Shaping a minibinder for a DUF971 protein

A lone tryptophan sits on a helix at one side of this site, beside a stretch of strands and loops that mixes small hydrophobic residues with acidic ones. The target is a DUF971 domain-containing protein from a Chloroflexota bacterium, possibly just one domain of it, and the binder is a helical chain of 74 residues. Every structure and outcome here is computed, and none has been measured.

Target sequence: MSDRNASPELLPTNIAADREAATLTIDWNDGESCTYTFDLLRNACPCAQCRGGHENMKAEPDDDVLIIPLMVSTATKLRDVSAVGNYAINIEWEDGHSYGMYNWHYLRVLCDKMKT

Starting binder: SNIMSDEELEELIRRFLRLQKQRGGKFKNEIKASIQIMIIMMMVRQELKKRGASPEEEKAYYKKALALIAKLRN

This is the structural model for those sequences.
């Protein structure tokens, strides 16, 4: 148990929102920095309602979340970001949607997809 | 055994608070502050695990770390 937790565990070292730019930036403990637009995050919401399943929230974003429909939102606006334990953030959007729990793995895979 | 001295804990927390301030000119709302607190708490927990802390020791350091963050976040 202890040795497996000693492996490089991927964790954020900073999370910050820029409401004017409509972006969320996460710095990671491996030195990577990821900037997500609010439109992308809203489109990629992993919750059961957005992804059609209650049994398991999506572990990884689908590739098609990078394709943001023009009609999704013309001004996706962040209402709040809050911690979920020590393993995720919850994002509440101004449209009232608040069920999205973005764990660190999900966010990092999303970031990696943006950079390929 | 001695997991982490009070001085080490305080310095760890001060270091992360300084790094956050260096980036903080764009983000001046409480959402950022609460997320920063969570991040610091995760880093403290990670360091305690590296040093072999028991669950009871983690709990004791958790409360101490929260109190220090509240004090130092001016």
């Amino acid at each position: 148990m202890s040795d497996r937790n000693a492996s490089p565990e991927l964790l954020p070292t900073n999370i910050a929102a820029d409401r004017e730019a409509a972006t969320l930036t996460i710095d990671w403990n491996d030195g990577e920095s990821c900037t997500y637009t609010f439109d992308l995050l809203r489109n990629a919401c992993p919750c059961a309602q957005c992804r059609g399943g209650h049994e398991n929230m999506k572990a990884e974003p689908d590739d098609d979340v990078l394709i943001i429909p023009l009609m999704v939102s013309t001004a996706t606006k962040l209402r709040d970001v809050s911690a979920v334990g020590n393993y995720a953030i919850n994002i509440e959007w101004e449209d009232g949607h608040s069920y999205g729990m973005y764990n660190w793995h999900y966010l990092r895979v999303l970031c990696d997809k943006m950079k390929t | 055994s001695n997991i982490m001295s009070d001085e080490e804990l305080e310095e760890l927390i001060r270091r992360f608070l300084r790094l956050q301030k260096q980036r903080g000119g764009k983000f001046k709302n409480e959402i950022k502050a609460s997320i920063q607190i969570m991040i610091i708490m995760m880093m403290v927990r990670q360091e305690l695990k590296k040093r072999g802390a028991s669950p009871e020791e983690e709990k004791a350091y958790y409360k101490k770390a929260l109190a220090l963050i509240a004090k130092l976040r001016n």

At the start, the binder's second helix lays Ile35, Met38, Ile39 and Met42 across a target surface that includes Leu11, Ile15, Val81 and Trp104. From the first helix, binder Arg23 forms a salt bridge with target Asp27. Substitutions always refer to the binder, and each variant is built on and compared with the best design so far, called the current lead.

Q: Phe27, in the binder's loop between those helices, only grazes target Asp18, and Ser34, on the second helix, has no steady partner. With F27R and S34E, would the binder hold the target more firmly?

A: Yes, more firmly, by prediction, and this variant becomes the current lead. Arg27 forms a salt bridge with target Asp27, while Glu34 rests against target Ser82 and Ala83 and hydrogen-bonds to the Ala83 backbone. Binder Lys28 and Glu30 also engage target Glu20 and Arg19, respectively. Two nearly idle positions now have polar partners, which probably explains the gain, though their shares cannot be separated.

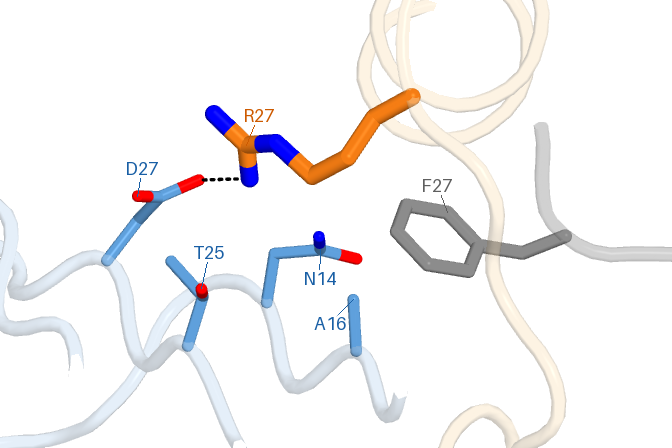
F27R near target Asn14, Ala16, Thr25 and Asp27, with the old side chain in gray (laid onto the new pose), the new one in orange and target residues in blue. Dashes in these pictures mark polar contacts in a single prediction; some don't hold up in repeat predictions, and the text doesn't count them.

Q: Met43, on the second helix, now lies against target Thr13. What would you expect from M43H?

A: Expect stronger binding, probably, so the substitution is kept. His43 touches target Leu11 and hydrogen-bonds to the backbone of Pro12. Binder Phe16 and Gln20 settle against target Thr13 and Asn14, although Gln46 leaves Leu11. Histidine may suit this spot because it can both pack and donate a hydrogen bond.

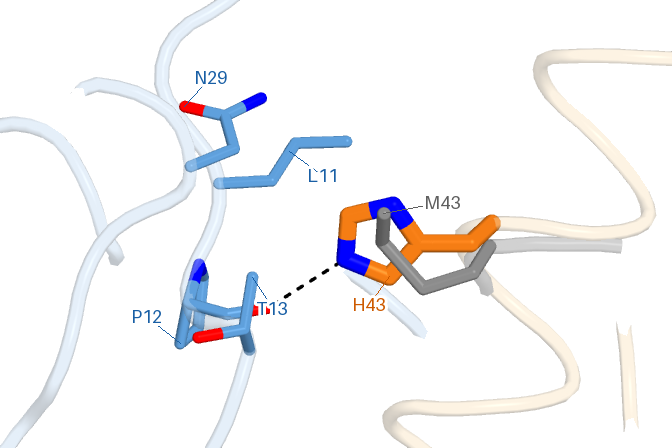
M43H beside target Leu11, Pro12, Thr13 and Asn29.

Q: Binder Arg27 now hydrogen-bonds to target Thr25. Loop residue Ile31 covers target Ile15, Ala16, Ala17 and Val81, and Met38 meets target Ala83, Asn86 and Trp104. Does a variant with R27T, I31Y and M38N retain, exceed or fall short of the current lead's binding?

A: It falls far short in the prediction. Thr27 and Asn38 find hydrogen bonds to the target backbone, but Asn38 loses Trp104 and Tyr31 touches only target Asp80. Binder Lys32 also loses its salt bridge to Asp80. The new bonds probably cannot repay the lost hydrophobic packing, though no one substitution can be blamed.

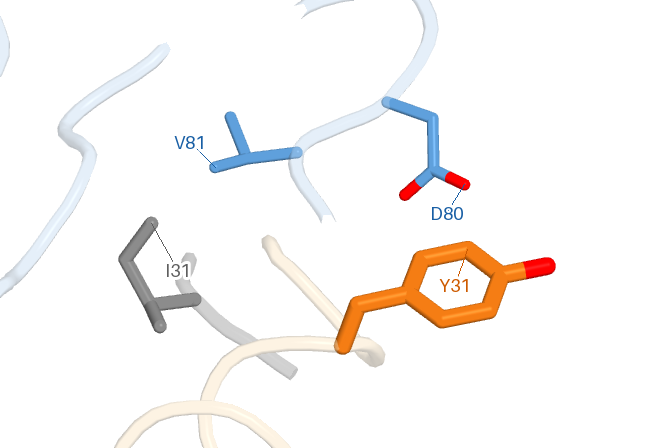
I31Y near target Asp80 and Val81, with the old binder laid onto the new pose.

Q: R27Y alone replaces the arginine that packs against and bonds to target Thr25. Which binds more tightly, this variant or the current lead?

A: Neither; their predicted binding looks equivalent, and the current lead stays. Tyr27 lies against target Ala16, apparently trading one modest contact for another.

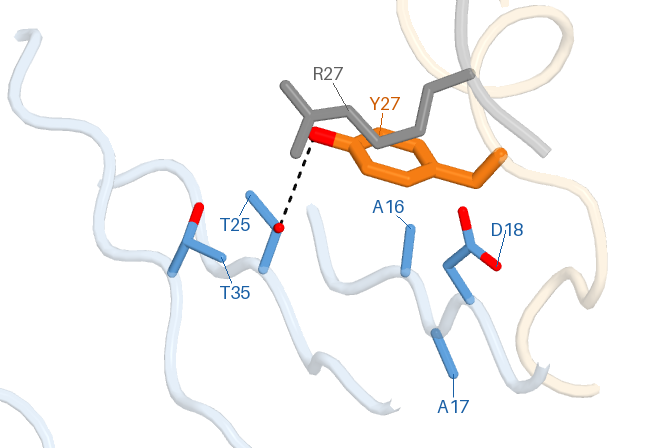
R27Y among target Ala16, Ala17, Asp18, Thr25 and Thr35.

Q: Binder Asn29, in the loop, leans on target Ala16, while Glu7 and Glu58, on the first and third helices, have no steady target contact. What do E7K, N29G and E58I together do to affinity?

A: They leave predicted affinity about where it was and are not carried forward. Lys7 and Ile58 remain off the interface, and Gly29 merely brushes target Ala16, Ala17 and Asp18. The asparagine's packing seems to count for little here, unless the other changes mask a loss.

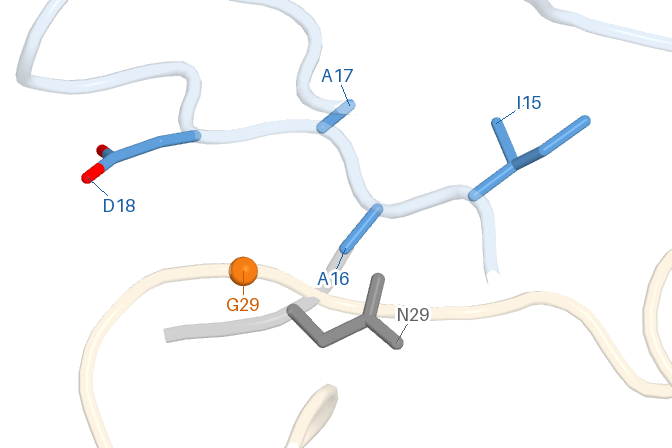
N29G next to target Ile15, Ala16, Ala17 and Asp18.

Q: Binder His43 touches target Leu11 and bonds to the Pro12 backbone. How would binding shift with H43I?

A: It would likely weaken. Ile43 packs against target Thr13, much as methionine did, and its side chain cannot hydrogen-bond. Binder Gln46 picks up target Leu11 and Asn29, but this evidently does not compensate. The bond to Pro12 looks valuable.

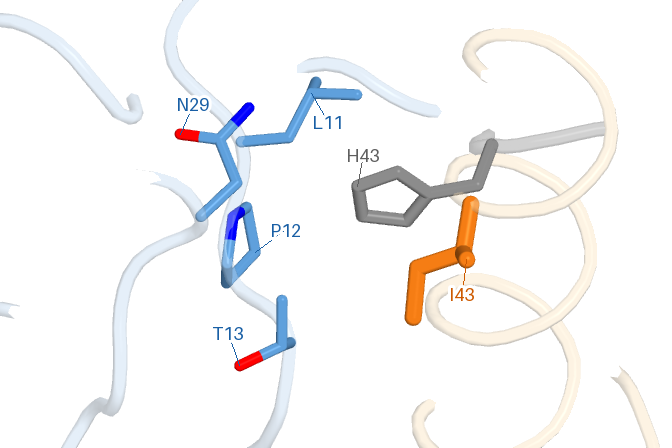
H43I beside target Leu11, Pro12, Thr13 and Asn29.

Q: Binder Arg27 bonds to target Thr25, Lys32 pairs with target Asp80, and Met42 nestles among target Leu11, Pro12, Asn86 and Trp104. Would R27T, K32R and M42Y give a firmer hold?

A: No, the modelled hold is far weaker. Arg32 keeps the salt bridge, but Thr27 hardly reaches target Asp18. Tyr42 hydrogen-bonds to target Glu9 and keeps Leu11 and Asn86, while losing Pro12 and Trp104. A rigid ring may fit this spot less well than flexible methionine, although the shortened residue 27 could also be responsible.

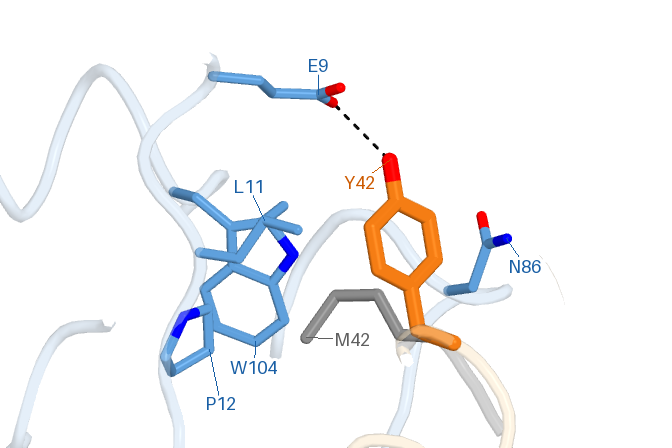
M42Y among target Glu9, Leu11, Pro12, Asn86 and Trp104.

Q: Binder Glu34 hydrogen-bonds to the backbone of target Ala83. What would you expect from E34N?

A: Expect weaker binding, most likely. Asn34 makes no steady contact. It is shorter by one carbon and uncharged, so it probably lacks the reach and accepting strength that this backbone bond needs.

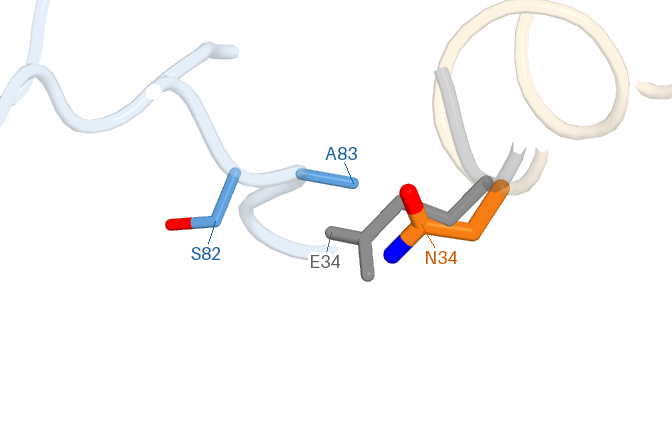
E34N near target Ser82 and Ala83.

Q: R27F and H43F put phenylalanines in place of the binder residues that bond to target Thr25 and Pro12. Does this variant retain, exceed or fall short of the current lead's binding?

A: It is predicted to fall short. Phe27 has no steady partner, while Phe43 spreads over target Leu11, Pro12, Thr13 and Asn29. Both hydrogen bonds are gone, and broader packing seems not to replace them. This agrees with H43I, though either substitution could contribute.

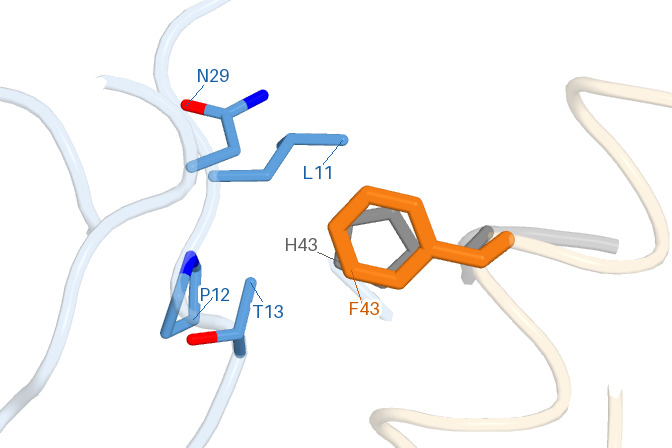
H43F against target Leu11, Pro12, Thr13 and Asn29.

Q: Gln20, on the binder's first helix, touches target Asn14, and Ile39, on the second, lies across target Thr13, Asn14 and Ile15. Which binds more tightly, a variant with Q20E and I39T or the current lead?

A: The current lead does, by a wide predicted margin. The variant cannot be placed reliably on the target, so its contacts are unknown. Threonine may leave a central hydrophobic spot underfilled, and glutamate may be repelled by the acidic surface, but both ideas are conjecture.

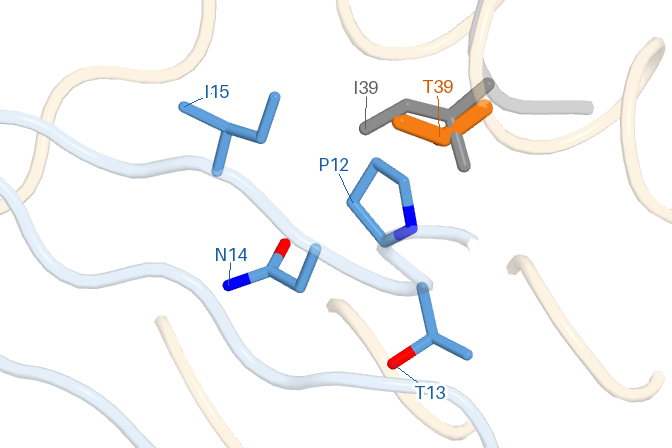
I39T with target Pro12, Thr13, Asn14 and Ile15.

Q: Binder Gln20 touches target Asn14. Arg23 packs there too, pairs with target Asp27 and bonds to Ser33, while Arg45, on the second helix, only skims target Asn86. What do Q20H, R23K and R45Y do to affinity?

A: They raise predicted affinity, making this the current lead. His20 keeps Asn14 and adds a hydrogen bond to the target's Thr13 backbone. Lys23 preserves the salt bridge without reaching Ser33, and Tyr45 has no steady contact. Elsewhere, binder Lys32 bonds to the backbone of target Val81, while Ile31 slips off target Ile15, Ala16 and Ala17. The added backbone bonds may help, but no single cause is isolated.

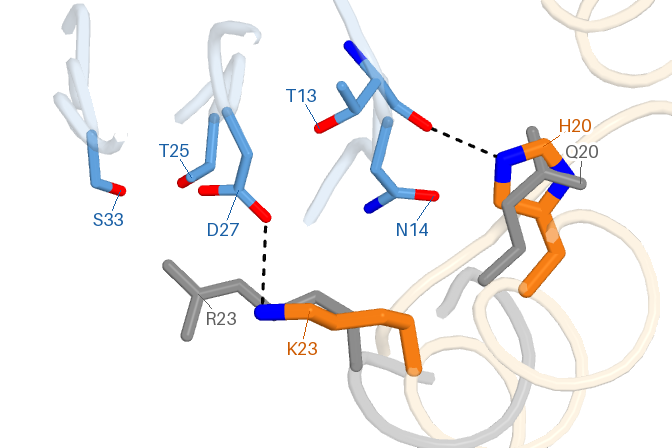
R23K and Q20H near target Thr13, Asn14, Thr25, Asp27 and Ser33.

Q: Binder His20 bonds to the target's Thr13 backbone, Gly24 at the end of the first helix has no steady contact, and Ile35 covers target Ile15, Val81, Ser82 and Ala83. How would binding shift with H20Q, G24Q and I35V?

A: It would probably strengthen, and all three are carried forward. Gln20 returns to simply touching Asn14, Gln24 finds no partner, and Val35 keeps all of isoleucine's partners but Ala83. Binder Arg27 now packs against target Ala16 and pairs with Asp27 again. The backbone bonds from His20 and Lys32 both vanish, so neither was indispensable. Smaller valine might let the binder reseat, or glutamine might steady the helix, but the contacts do not settle it.

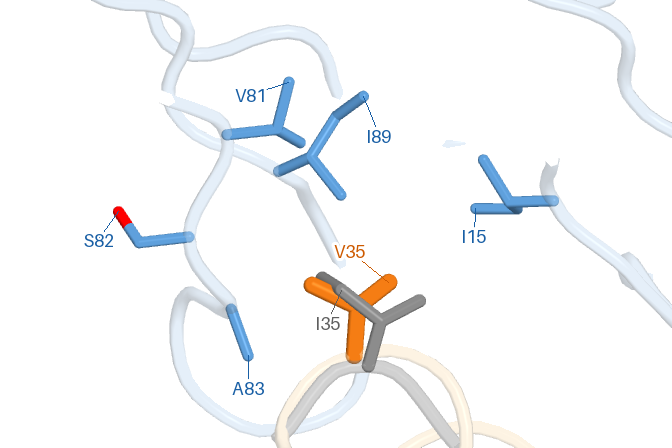
I35V among target Ile15, Val81, Ser82, Ala83 and Ile89.

Q: Lys28, in the binder's loop, lies along target Asp18 and forms a salt bridge with Glu20. With K28P, would the binder hold on more firmly?

A: No, less firmly, the prediction says. Pro28 only brushes target Ala17, and binder Arg27 swaps target Asp27 for Asp18. Proline removes a well-placed positive charge and restricts the backbone, and either effect could disturb the loop.

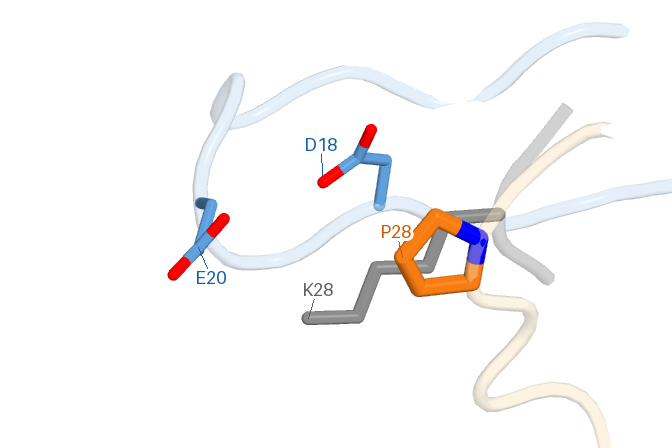
K28P near target Asp18 and Glu20.

Q: What would you expect if that same lysine, beside target Asp18 and Glu20, underwent K28D?

A: Expect much weaker binding. Asp28 makes no steady contact, and its neighbors let go too: binder Arg27 loses target Asp27, while Asn29 and Glu30 lose bonds to the backbone of target Ile15 and Ala17, respectively. Repulsion from the acidic pair would explain why reversing the charge costs more than removing it.

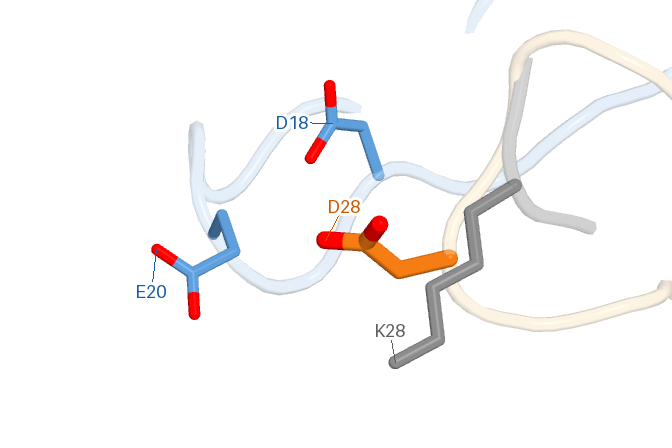
K28D near target Asp18 and Glu20, with the old binder laid onto the new pose.

Q: Binder Asn29 now hydrogen-bonds to the backbone of target Ile15 and Ala17, besides touching Ala16. Does N29G alone retain, exceed or fall short of the current lead's binding?

A: Its computed binding falls short. Gly29 scarcely meets target Ala16, Ala17 and Asp18, and binder Glu30 loses target Arg19. This substitution was tolerated earlier, with two others, when the asparagine only packed. Its cost probably depends on whether there are hydrogen bonds to lose.

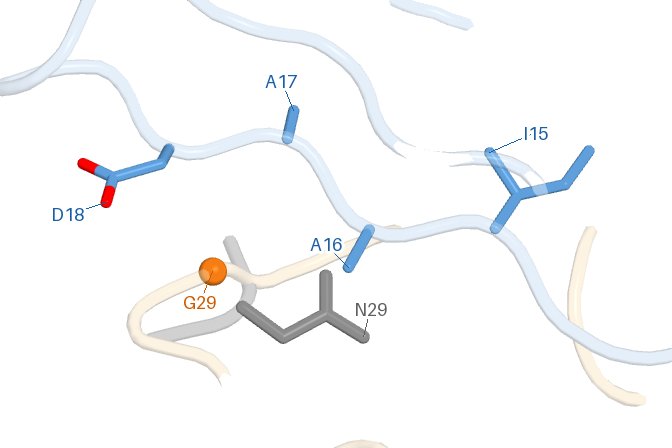
N29G alongside target Ile15, Ala16, Ala17 and Asp18.

Q: Binder Lys23 and Arg27 both pair with target Asp27, and Glu34 touches target Ser82 and bonds to the Ala83 backbone. Which binds more tightly, a variant with K23G, R27K and E34L or the current lead?

A: The current lead, and the predicted gap is large. Gly23 barely reaches target Asn14, Lys27 only grazes Asp18, and Leu34 has no steady partner. Losing both salt bridges and the backbone bond at once is the likely reason, though the cost cannot be divided among them.

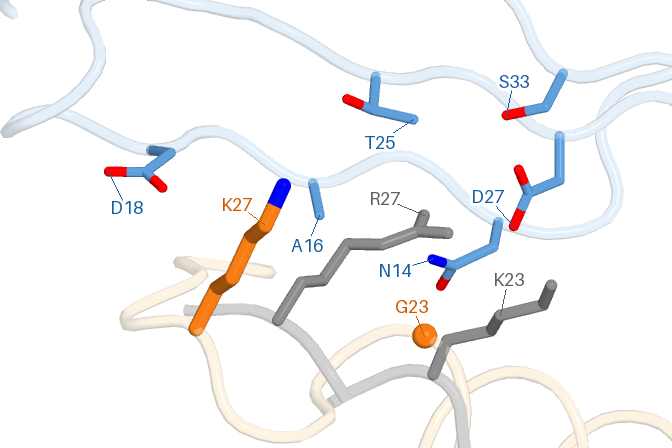
R27K and K23G near target Asn14, Ala16, Asp18, Thr25, Asp27 and Ser33.

The best design overall is therefore the variant made with H20Q, G24Q and I35V. It differs from the start by R23K, G24Q, F27R, S34E, I35V, M43H and R45Y. It is predicted to bind far better than the starting design, and its interface is modelled with confidence.

Final binder: SNIMSDEELEELIRRFLRLQKQKQGKRKNEIKAEVQIMIIMMHVYQELKKRGASPEEEKAYYKKALALIAKLRN

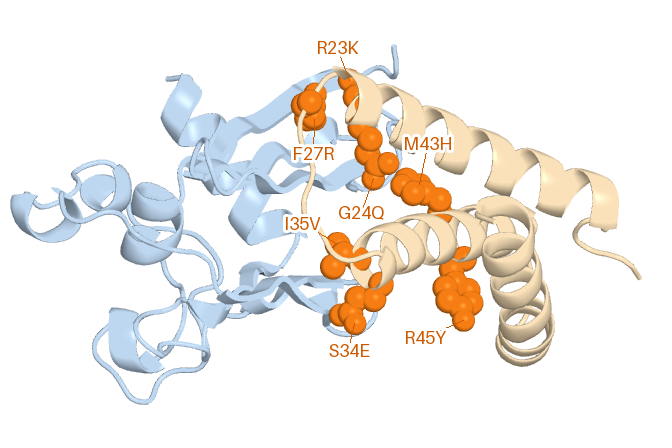
The whole final complex, with the target pale blue, the binder pale orange and side chains that differ from the start as orange spheres.

For this target, the predictions favor a hydrophobic center with well-placed polar groups around it. Binder Ile31, Val35 and Ile39 cover the surface around target Ile15 and Val81, while Met38 and Met42 reach Trp104. Aliphatic side chains and methionine suit these positions. Variants with tyrosine at 31 or 42, or a small polar residue at 38 or 39, fare far worse, though always alongside other substitutions.

Around that center, the predictions favor positive charges facing the target's acids: binder Lys28 toward Glu20, Lys32 toward Asp80, and Lys23 and Arg27 toward Asp27, although tyrosine at 27 was tolerated in an earlier design. They also favor side chains that bond to the target's backbone, namely binder Asn29, Glu34 and His43, each supported by a single substitution. The changes to avoid are proline or especially an acid at 28, glycine at 29 once the asparagine is bonded, a shorter side chain at 34, and a purely hydrophobic one at 43.